Mutating a minibinder against the quinol monooxygenase YgiN

Target, YgiN from Comamonadaceae: MPVIKLFTAQAVTVDTAEALAQELELLCTGPLRAQPSAIQIVLMQAVSPRGAAVLLEAHYRDQPYRDGQALAAFMDGAEQAVRRHLGTVPRIRCFAIDQATLHARH

Starting binder, 66 residues: GKTIEVKYKNYKIIVKAESGTIRIDETKNSTAIYIEAPDRLYFFIFDKDGNLLIKPKSDKVKIIKE

Folding the sequences together gives this model.
Amino acid sequence: MPVIKLFTAQAVTVDTAEALAQELELLCTGPLRAQPSAIQIVLMQAVSPRGAAVLLEAHYRDQPYRDGQALAAFMDGAEQAVRRHLGTVPRIRCFAIDQATLHARH
Amino acid sequence: GKTIEVKYKNYKIIVKAESGTIRIDETKNSTAIYIEAPDRLYFFIFDKDGNLLIKPKSDKVKIIKE
């Protein structure tokens, strides 16, 4: 964790998916200070009848260093990455999870 | 005022900050430059060809392509 979920109706090529994922990975290791091995990035093709054409969700453990400035940097970078690769401004939602209540395997 | 300068390929990055640490992380296809200053984290992502992909939104940042 972090887990990055991106929902779009657009068909995304393998090359675009890889390029976007590499940028999102750096946004996790940088602003969010994530270990590379803990990052999961999933792009999902989905119908979006309401809301923005692209939705990005970030799920991560709440940490003192993941403060408002870190999250602003993450969201600014993610917006730029999605706009460049997918041509639209994403709706971005960040979910900080209390580490004591997070249950995880692997 | 004080500035932090970083050169990367054909870019000069200048950040107005009292102090800061610089970290560079590379992947196969991208390079990230992080400047951690007291006021905020400034980060930049470049592709493998040296094109600027991501920059922070700040009036304290100047980027010069040389």
């Amino acid at each position: 964790m972090p887990v990055i979920k991106l929902f779009t109706a657009q068909a995304v090529t393998v090359d675009t998916a890889e390029a976007l994922a590499q940028e999102l990975e750096l946004l996790c290791t940088g602003p969010l200070r994530a270990q590379p091995s803990a990052i999961q990035i999933v792009l999902m093709q989905a119908v979006s009848p309401r809301g923005a054409a692209v939705l990005l969700e970030a799920h991560y453990r709440d940490q003192p260093y993941r403060d408002g400035q870190a999250l602003a940097a993450f969201m600014d970078g993610a917006e730029q990455a999605v706009r460049r690769h997918l041509g639209t401004v994403p709706r971005i939602r960040c979910f900080a999870i209390d580490q004591a209540t997070l249950h995880a395997r692997h | 005022g004080k500035t932090i300068e970083v050169k990367y390929k054909n870019y000069k990055i200048i950040v107005k900050a009292e102090s800061g640490t610089i970290r560079i992380d590379e992947t196969k296809n991208s390079t990230a430059i992080y400047i951690e200053a007291p006021d905020r984290l400034y980060f930049f992502i470049f592709d493998k060809d040296g094109n600027l992909l991501i920059k922070p939104k700040s009036d304290k940042v100047k980027i010069i392509k040389e």

The site was mostly helical, running along target Gln22 to Arg33 and Gln69 to Arg84. Target Leu26, Leu27, Gly30, Pro31, Ala73 and Gly77 formed a nonpolar patch with a polar rim. The binder covered it with strand residues, including Tyr34, Phe43 and Ile45, while its loop from Leu53 to Lys57 lay near target Gln80.

All structures and outcomes here were computed, not measured. Each trial modified the best design so far, called the parent, and mutations always refer to the binder.

1. R23T+I54Q had a negative predicted effect. Binder Arg23 had only grazed the target, whereas Ile54 had rested on target Gly77 and Gln80. The variant could not be placed reliably, perhaps because glutamine was too polar for that spot, though neither mutation was tested alone.

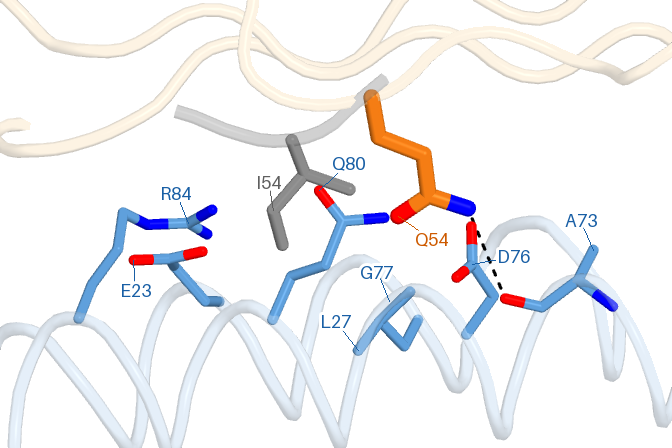
I54Q near target Gly77 and Gln80, with the old side chain gray, the new one orange and target residues blue. Only one of the repeated predictions is pictured each time, with dashes for its possible hydrogen bonds; the text counts only contacts that most of the models share.

2. S30M+A32I+K57R was predicted to weaken binding. Binder Ser30 and Ala32 had lain by target Leu26, and Lys57 had formed a salt bridge with target Glu79. Larger side chains may have crowded the leucine, but there was no dependable pose to check.

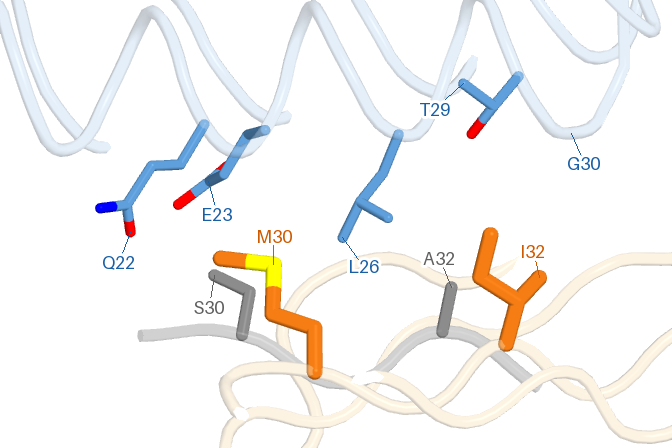
S30M and A32I beside target Gln22 and Leu26.

3. R40G+L53Q+K55G left predicted binding about the same. Binder Gln53 and Gly55 kept the backbone hydrogen bonds to target Arg84 and Gln80, respectively. Such bonds need no particular side chain, which probably explained the tolerance. Binder Arg40 had little contact to lose.

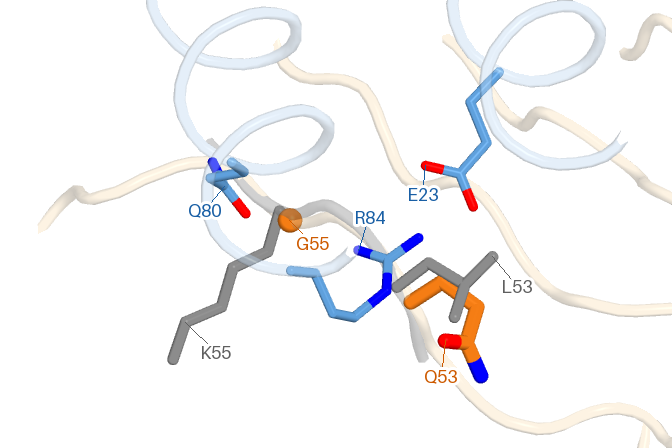
L53Q and K55G with target Glu23, Gln80 and Arg84.

4. K57A was roughly neutral in the prediction. The salt bridge to target Glu79 disappeared, and the alanine's backbone bonded to target Asp76. Either the charge pair was worth little or the new bond compensated.

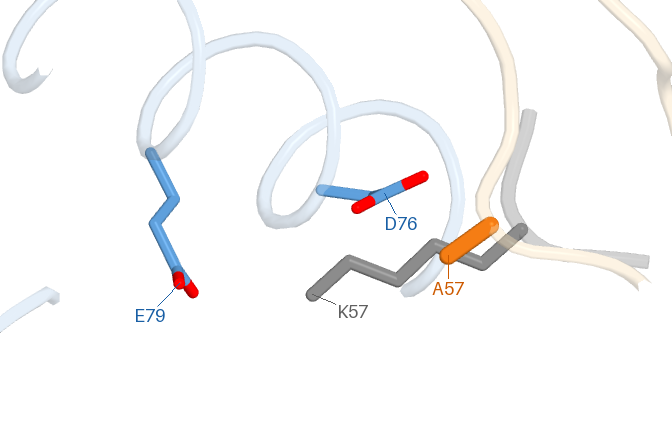
K57A beside target Asp76 and Glu79.

5. With S30T+Y34H+I54L, predicted binding was reduced. Binder Tyr34 had covered target Gly30 and hydrogen-bonded to the backbone of target Leu26. No trustworthy pose remained, so the smaller, more polar histidine was only one suspect alongside the altered branching at binder positions 30 and 54.

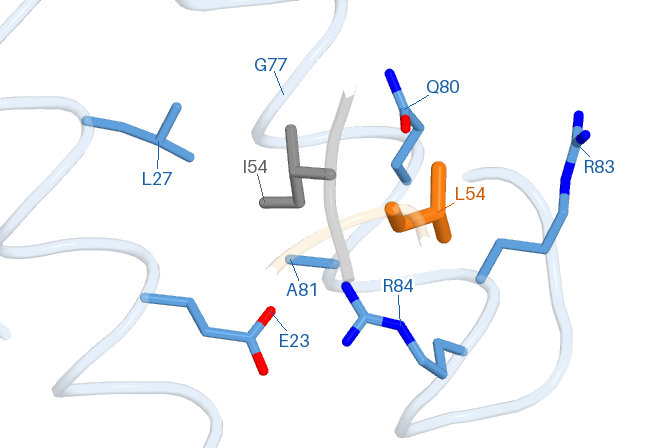
I54L, overlaid on the parent's pose, near target Gly77 and Gln80.

6. R40E+I45V made little difference to predicted binding. Shortening binder Ile45 gave up most of its contact with target Leu26 and Leu27. Binder Phe43 exchanged target Ala73 for Leu26, possibly filling in, while Glu40 stayed peripheral.

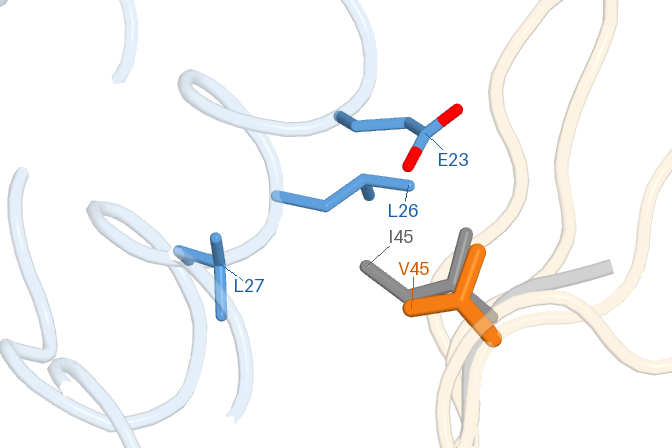
I45V beside target Leu26 and Leu27.

7. For I54D, the predicted effect was negative. The complex no longer had a well-defined arrangement. Isoleucine had covered target Gly77 and Gln80, and a carboxylate there would probably be costly to bury, especially near target Glu23 and Asp76.

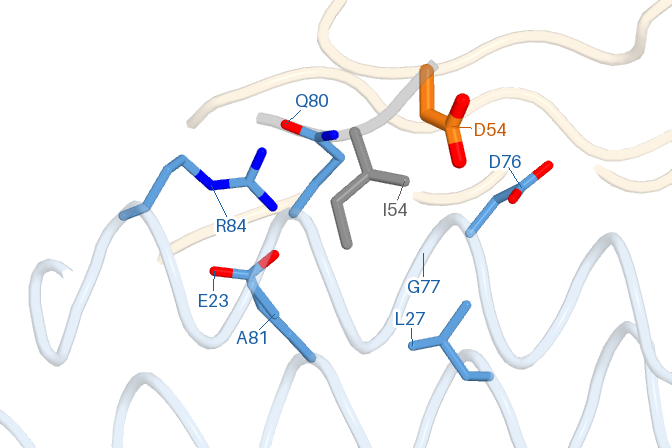
I54D among target Glu23, Asp76, Gly77 and Gln80.

8. Y34E was predicted to weaken binding, and it left the binder's placement uncertain. Target Gly30 has no side chain, so it offered exposed backbone for a ring to lie against. Flexible, charged glutamate was presumably a poor substitute.

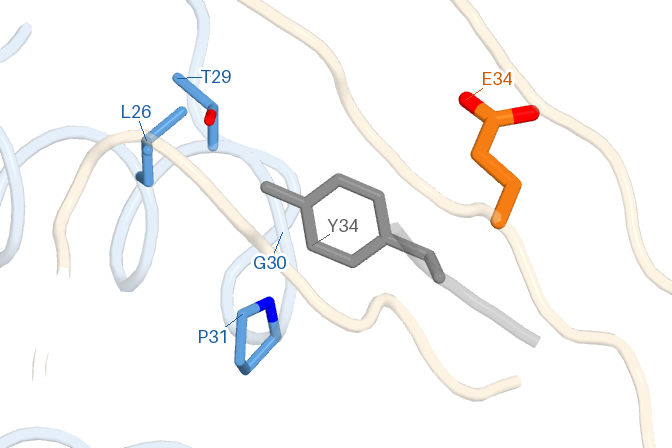
Y34E, overlaid on the parent's pose, near target Leu26 and Gly30.

9. After R40L+K55L, predicted binding was essentially unchanged. Binder Leu40 only brushed target Gln69. Binder Leu55 kept the backbone bond to target Gln80, as lysine and glycine had, again suggesting that the main chain did the work.

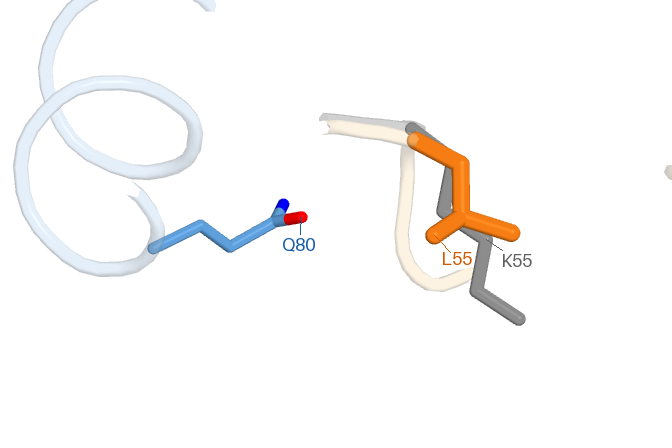
K55L beside target Gln80.

10. T27N+Y34F+I54Y produced no clear change in predicted binding. Binder Asn27 traded contact with target Leu26 for hydrogen bonds to target Gln22 and Glu25. Binder Phe34 stayed on target Gly30 without the hydroxyl's bond, and Tyr54 kept isoleucine's packing while bonding to target Asp76. New hydrogen bonds must repay the loss of bonds to water, which may be why nothing was gained.

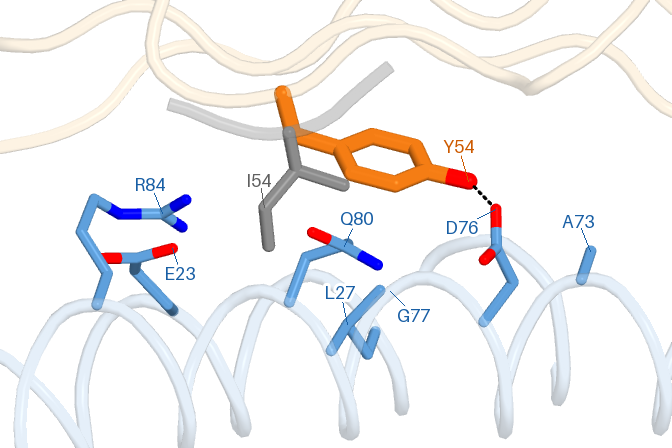
I54Y with target Asp76, Gly77 and Gln80.

11. T27V+F43P+D49K was predicted to strengthen binding greatly, and the variant became the parent. Binder Val27 touched target Gln22 and Glu25 as well as Leu26, plausibly because a methyl suited that surface better than threonine's hydroxyl. Binder Pro43 kept only target Ala73 among phenylalanine's partners, giving up Leu27, Pro31 and Gly77. Binder position 49 made no lasting contact before or after. Removing the bulky ring may have let the sheet settle, since binder Asp25 gained a hydrogen bond to target Thr29, and Tyr34 one to the backbone of target Gly30. The trial could not apportion the credit.

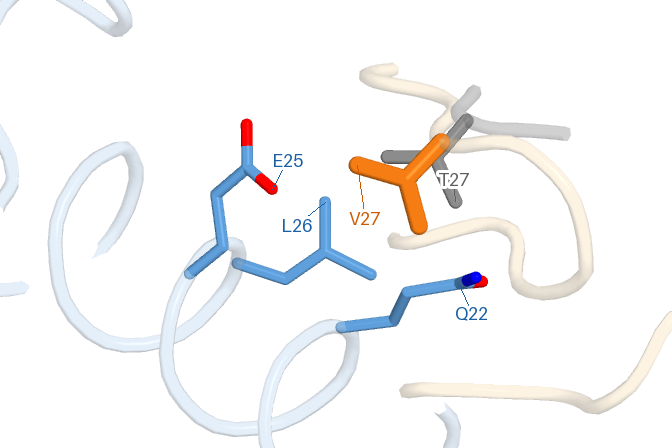
T27V against target Gln22, Glu25 and Leu26.

12. D25Y+Y34F+D39P reduced predicted binding. Binder Tyr25 replaced the hydrogen bond to target Thr29 with one to target Glu25, and spread over target Leu26, Thr29 and Pro36. Binder Phe34 lost tyrosine's hydrogen bonds, while Pro39 leaned on target Gln69. Any of these might have caused the loss.

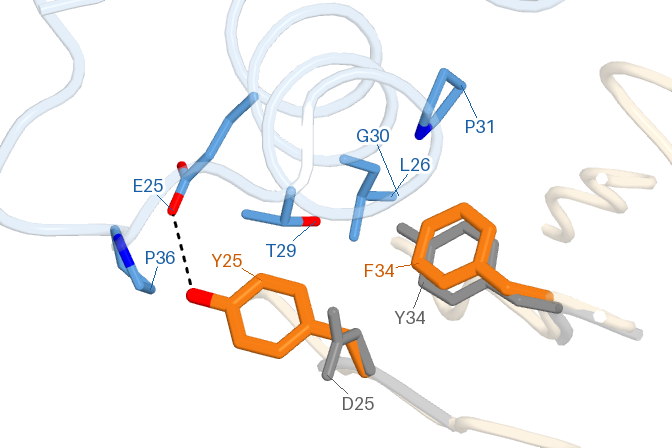
Y34F and D25Y near target Glu25, Thr29, Gly30 and Pro36.

13. Y34F alone had a positive predicted effect and was carried forward. The ring gave up hydrogen bonds to target Leu26, Thr29 and Gly30, but now lay against both Gly30 and Pro31. A fully nonpolar ring apparently fitted better in this parent. That pointed to D25Y, D39P or their combination as the problem in trial 12.

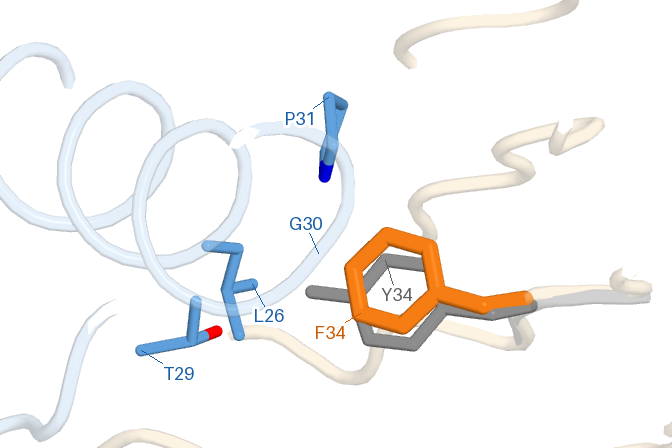
Y34F over target Gly30 and Pro31.

14. F34S lowered predicted binding. Serine scarcely reached target Gly30 and Pro31, and binder Asp25 and Asn29 lost their hydrogen bonds to target Thr29 and Gln22. The ring probably both covered the patch and steadied its neighbours.

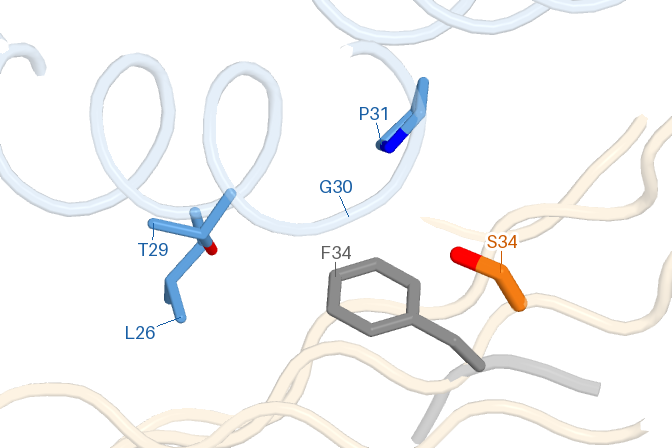
F34S near target Gly30 and Pro31.

15. With E26K+R40G, predicted binding improved, and both mutations were kept. Binder position 26 remained marginal, and Gly40 gave up arginine's packing against target Gln69. Among other shifts, binder Phe34 moved from target Pro31 to Thr29, and Pro43 regained target Ala73. The benefit may therefore have come from reseating, but neither mutation was isolated, and R40G had been part of a neutral set in trial 3.

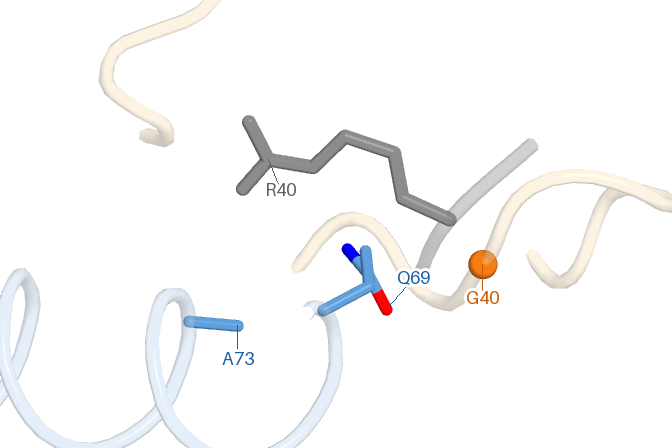
R40G near target Gln69 and Ala73.

16. G40R+P43F, restoring two starting residues, was predicted to weaken binding sharply. Binder Phe43 reached target Leu27, Ala73, Asp76 and Gly77, while Arg40 hardly engaged. However, binder Phe34, Leu41 and Lys57 lost packing against target Thr29, Gly30 and Asp76, respectively. Together with trial 11, this suggested that the ring made its own contacts at the expense of the overall fit, although arginine may have contributed.

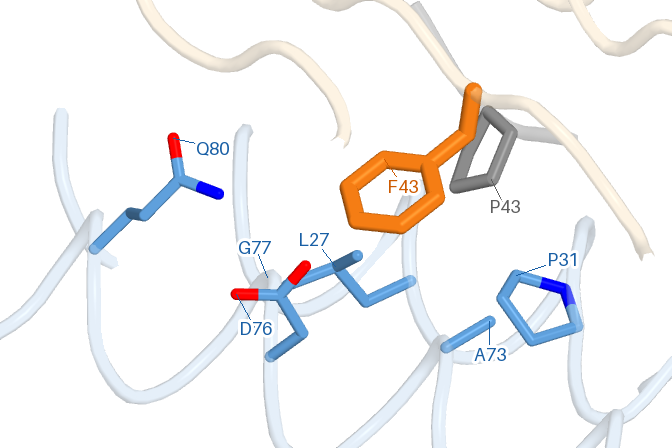
P43F among target Leu27, Ala73, Asp76 and Gly77.

17. The predicted effect of D25W was negative. Tryptophan covered target Leu26, Thr29 and Pro36, but the hydrogen bond to Thr29 vanished, as did binder Phe34's contact with that residue. As with tyrosine in trial 12, aromatic bulk seemed a poor trade for a short hydrogen-bond acceptor.

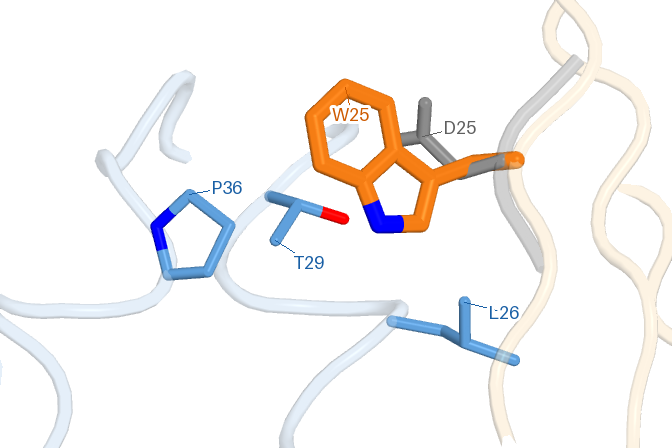
D25W beside target Leu26, Thr29 and Pro36.

18. G40L reduced predicted binding. Leucine settled against target Gln69, while binder Phe34 and Pro43 lost the contacts with target Thr29 and Ala73 gained in trial 15. Glycine may have permitted that seating. Leucine had been tolerated in trial 9, so the preference seemed to depend on the surrounding design.

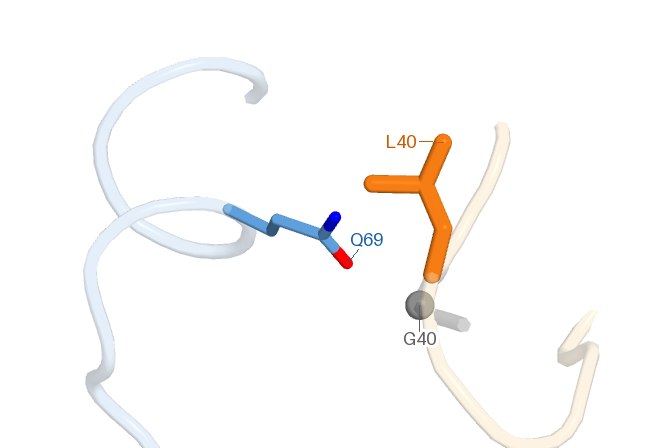
G40L beside target Gln69.

The best design came from trial 15 and carried E26K+T27V+Y34F+R40G+F43P+D49K. Its predicted binding was far better than the starting binder's, and its interface was modelled with confidence.

Final sequence: GKTIEVKYKNYKIIVKAESGTIRIDKVKNSTAIFIEAPDGLYPFIFDKKGNLLIKPKSDKVKIIKE

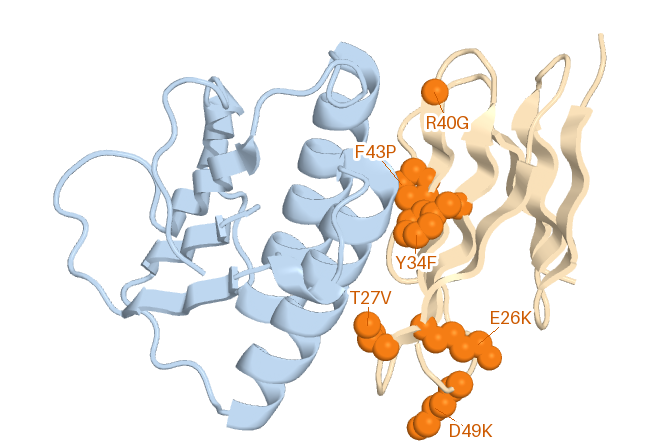
The final complex, with the target pale blue, the binder pale orange and side chains that differ from the start as orange spheres.

Overall, the predictions favored compact nonpolar side chains around target Leu26 and Leu27, supplied by binder Val27, Ala32 and Ile45. They preferred phenylalanine at binder position 34 over target Gly30, and a short acceptor, binder Asp25, for target Thr29. Binder Pro43 and Gly40 suited the final fit, although proline was never tested alone. Binder position 54 appeared to need a substantial, largely nonpolar side chain against target Gly77 and Gln80.

At the rim, binder positions 53 and 55 bonded through their backbones and tolerated substitution. Binder Lys57's salt bridge was dispensable in the starting design, while the one from binder Glu36 to target Arg33 went untested. On the binder, the predictions argued against acidic residues at 34 or 54, serine at 34, large aromatics at 25 and, in the final arrangement, bulk at 40 and probably 43, even where it added contacts.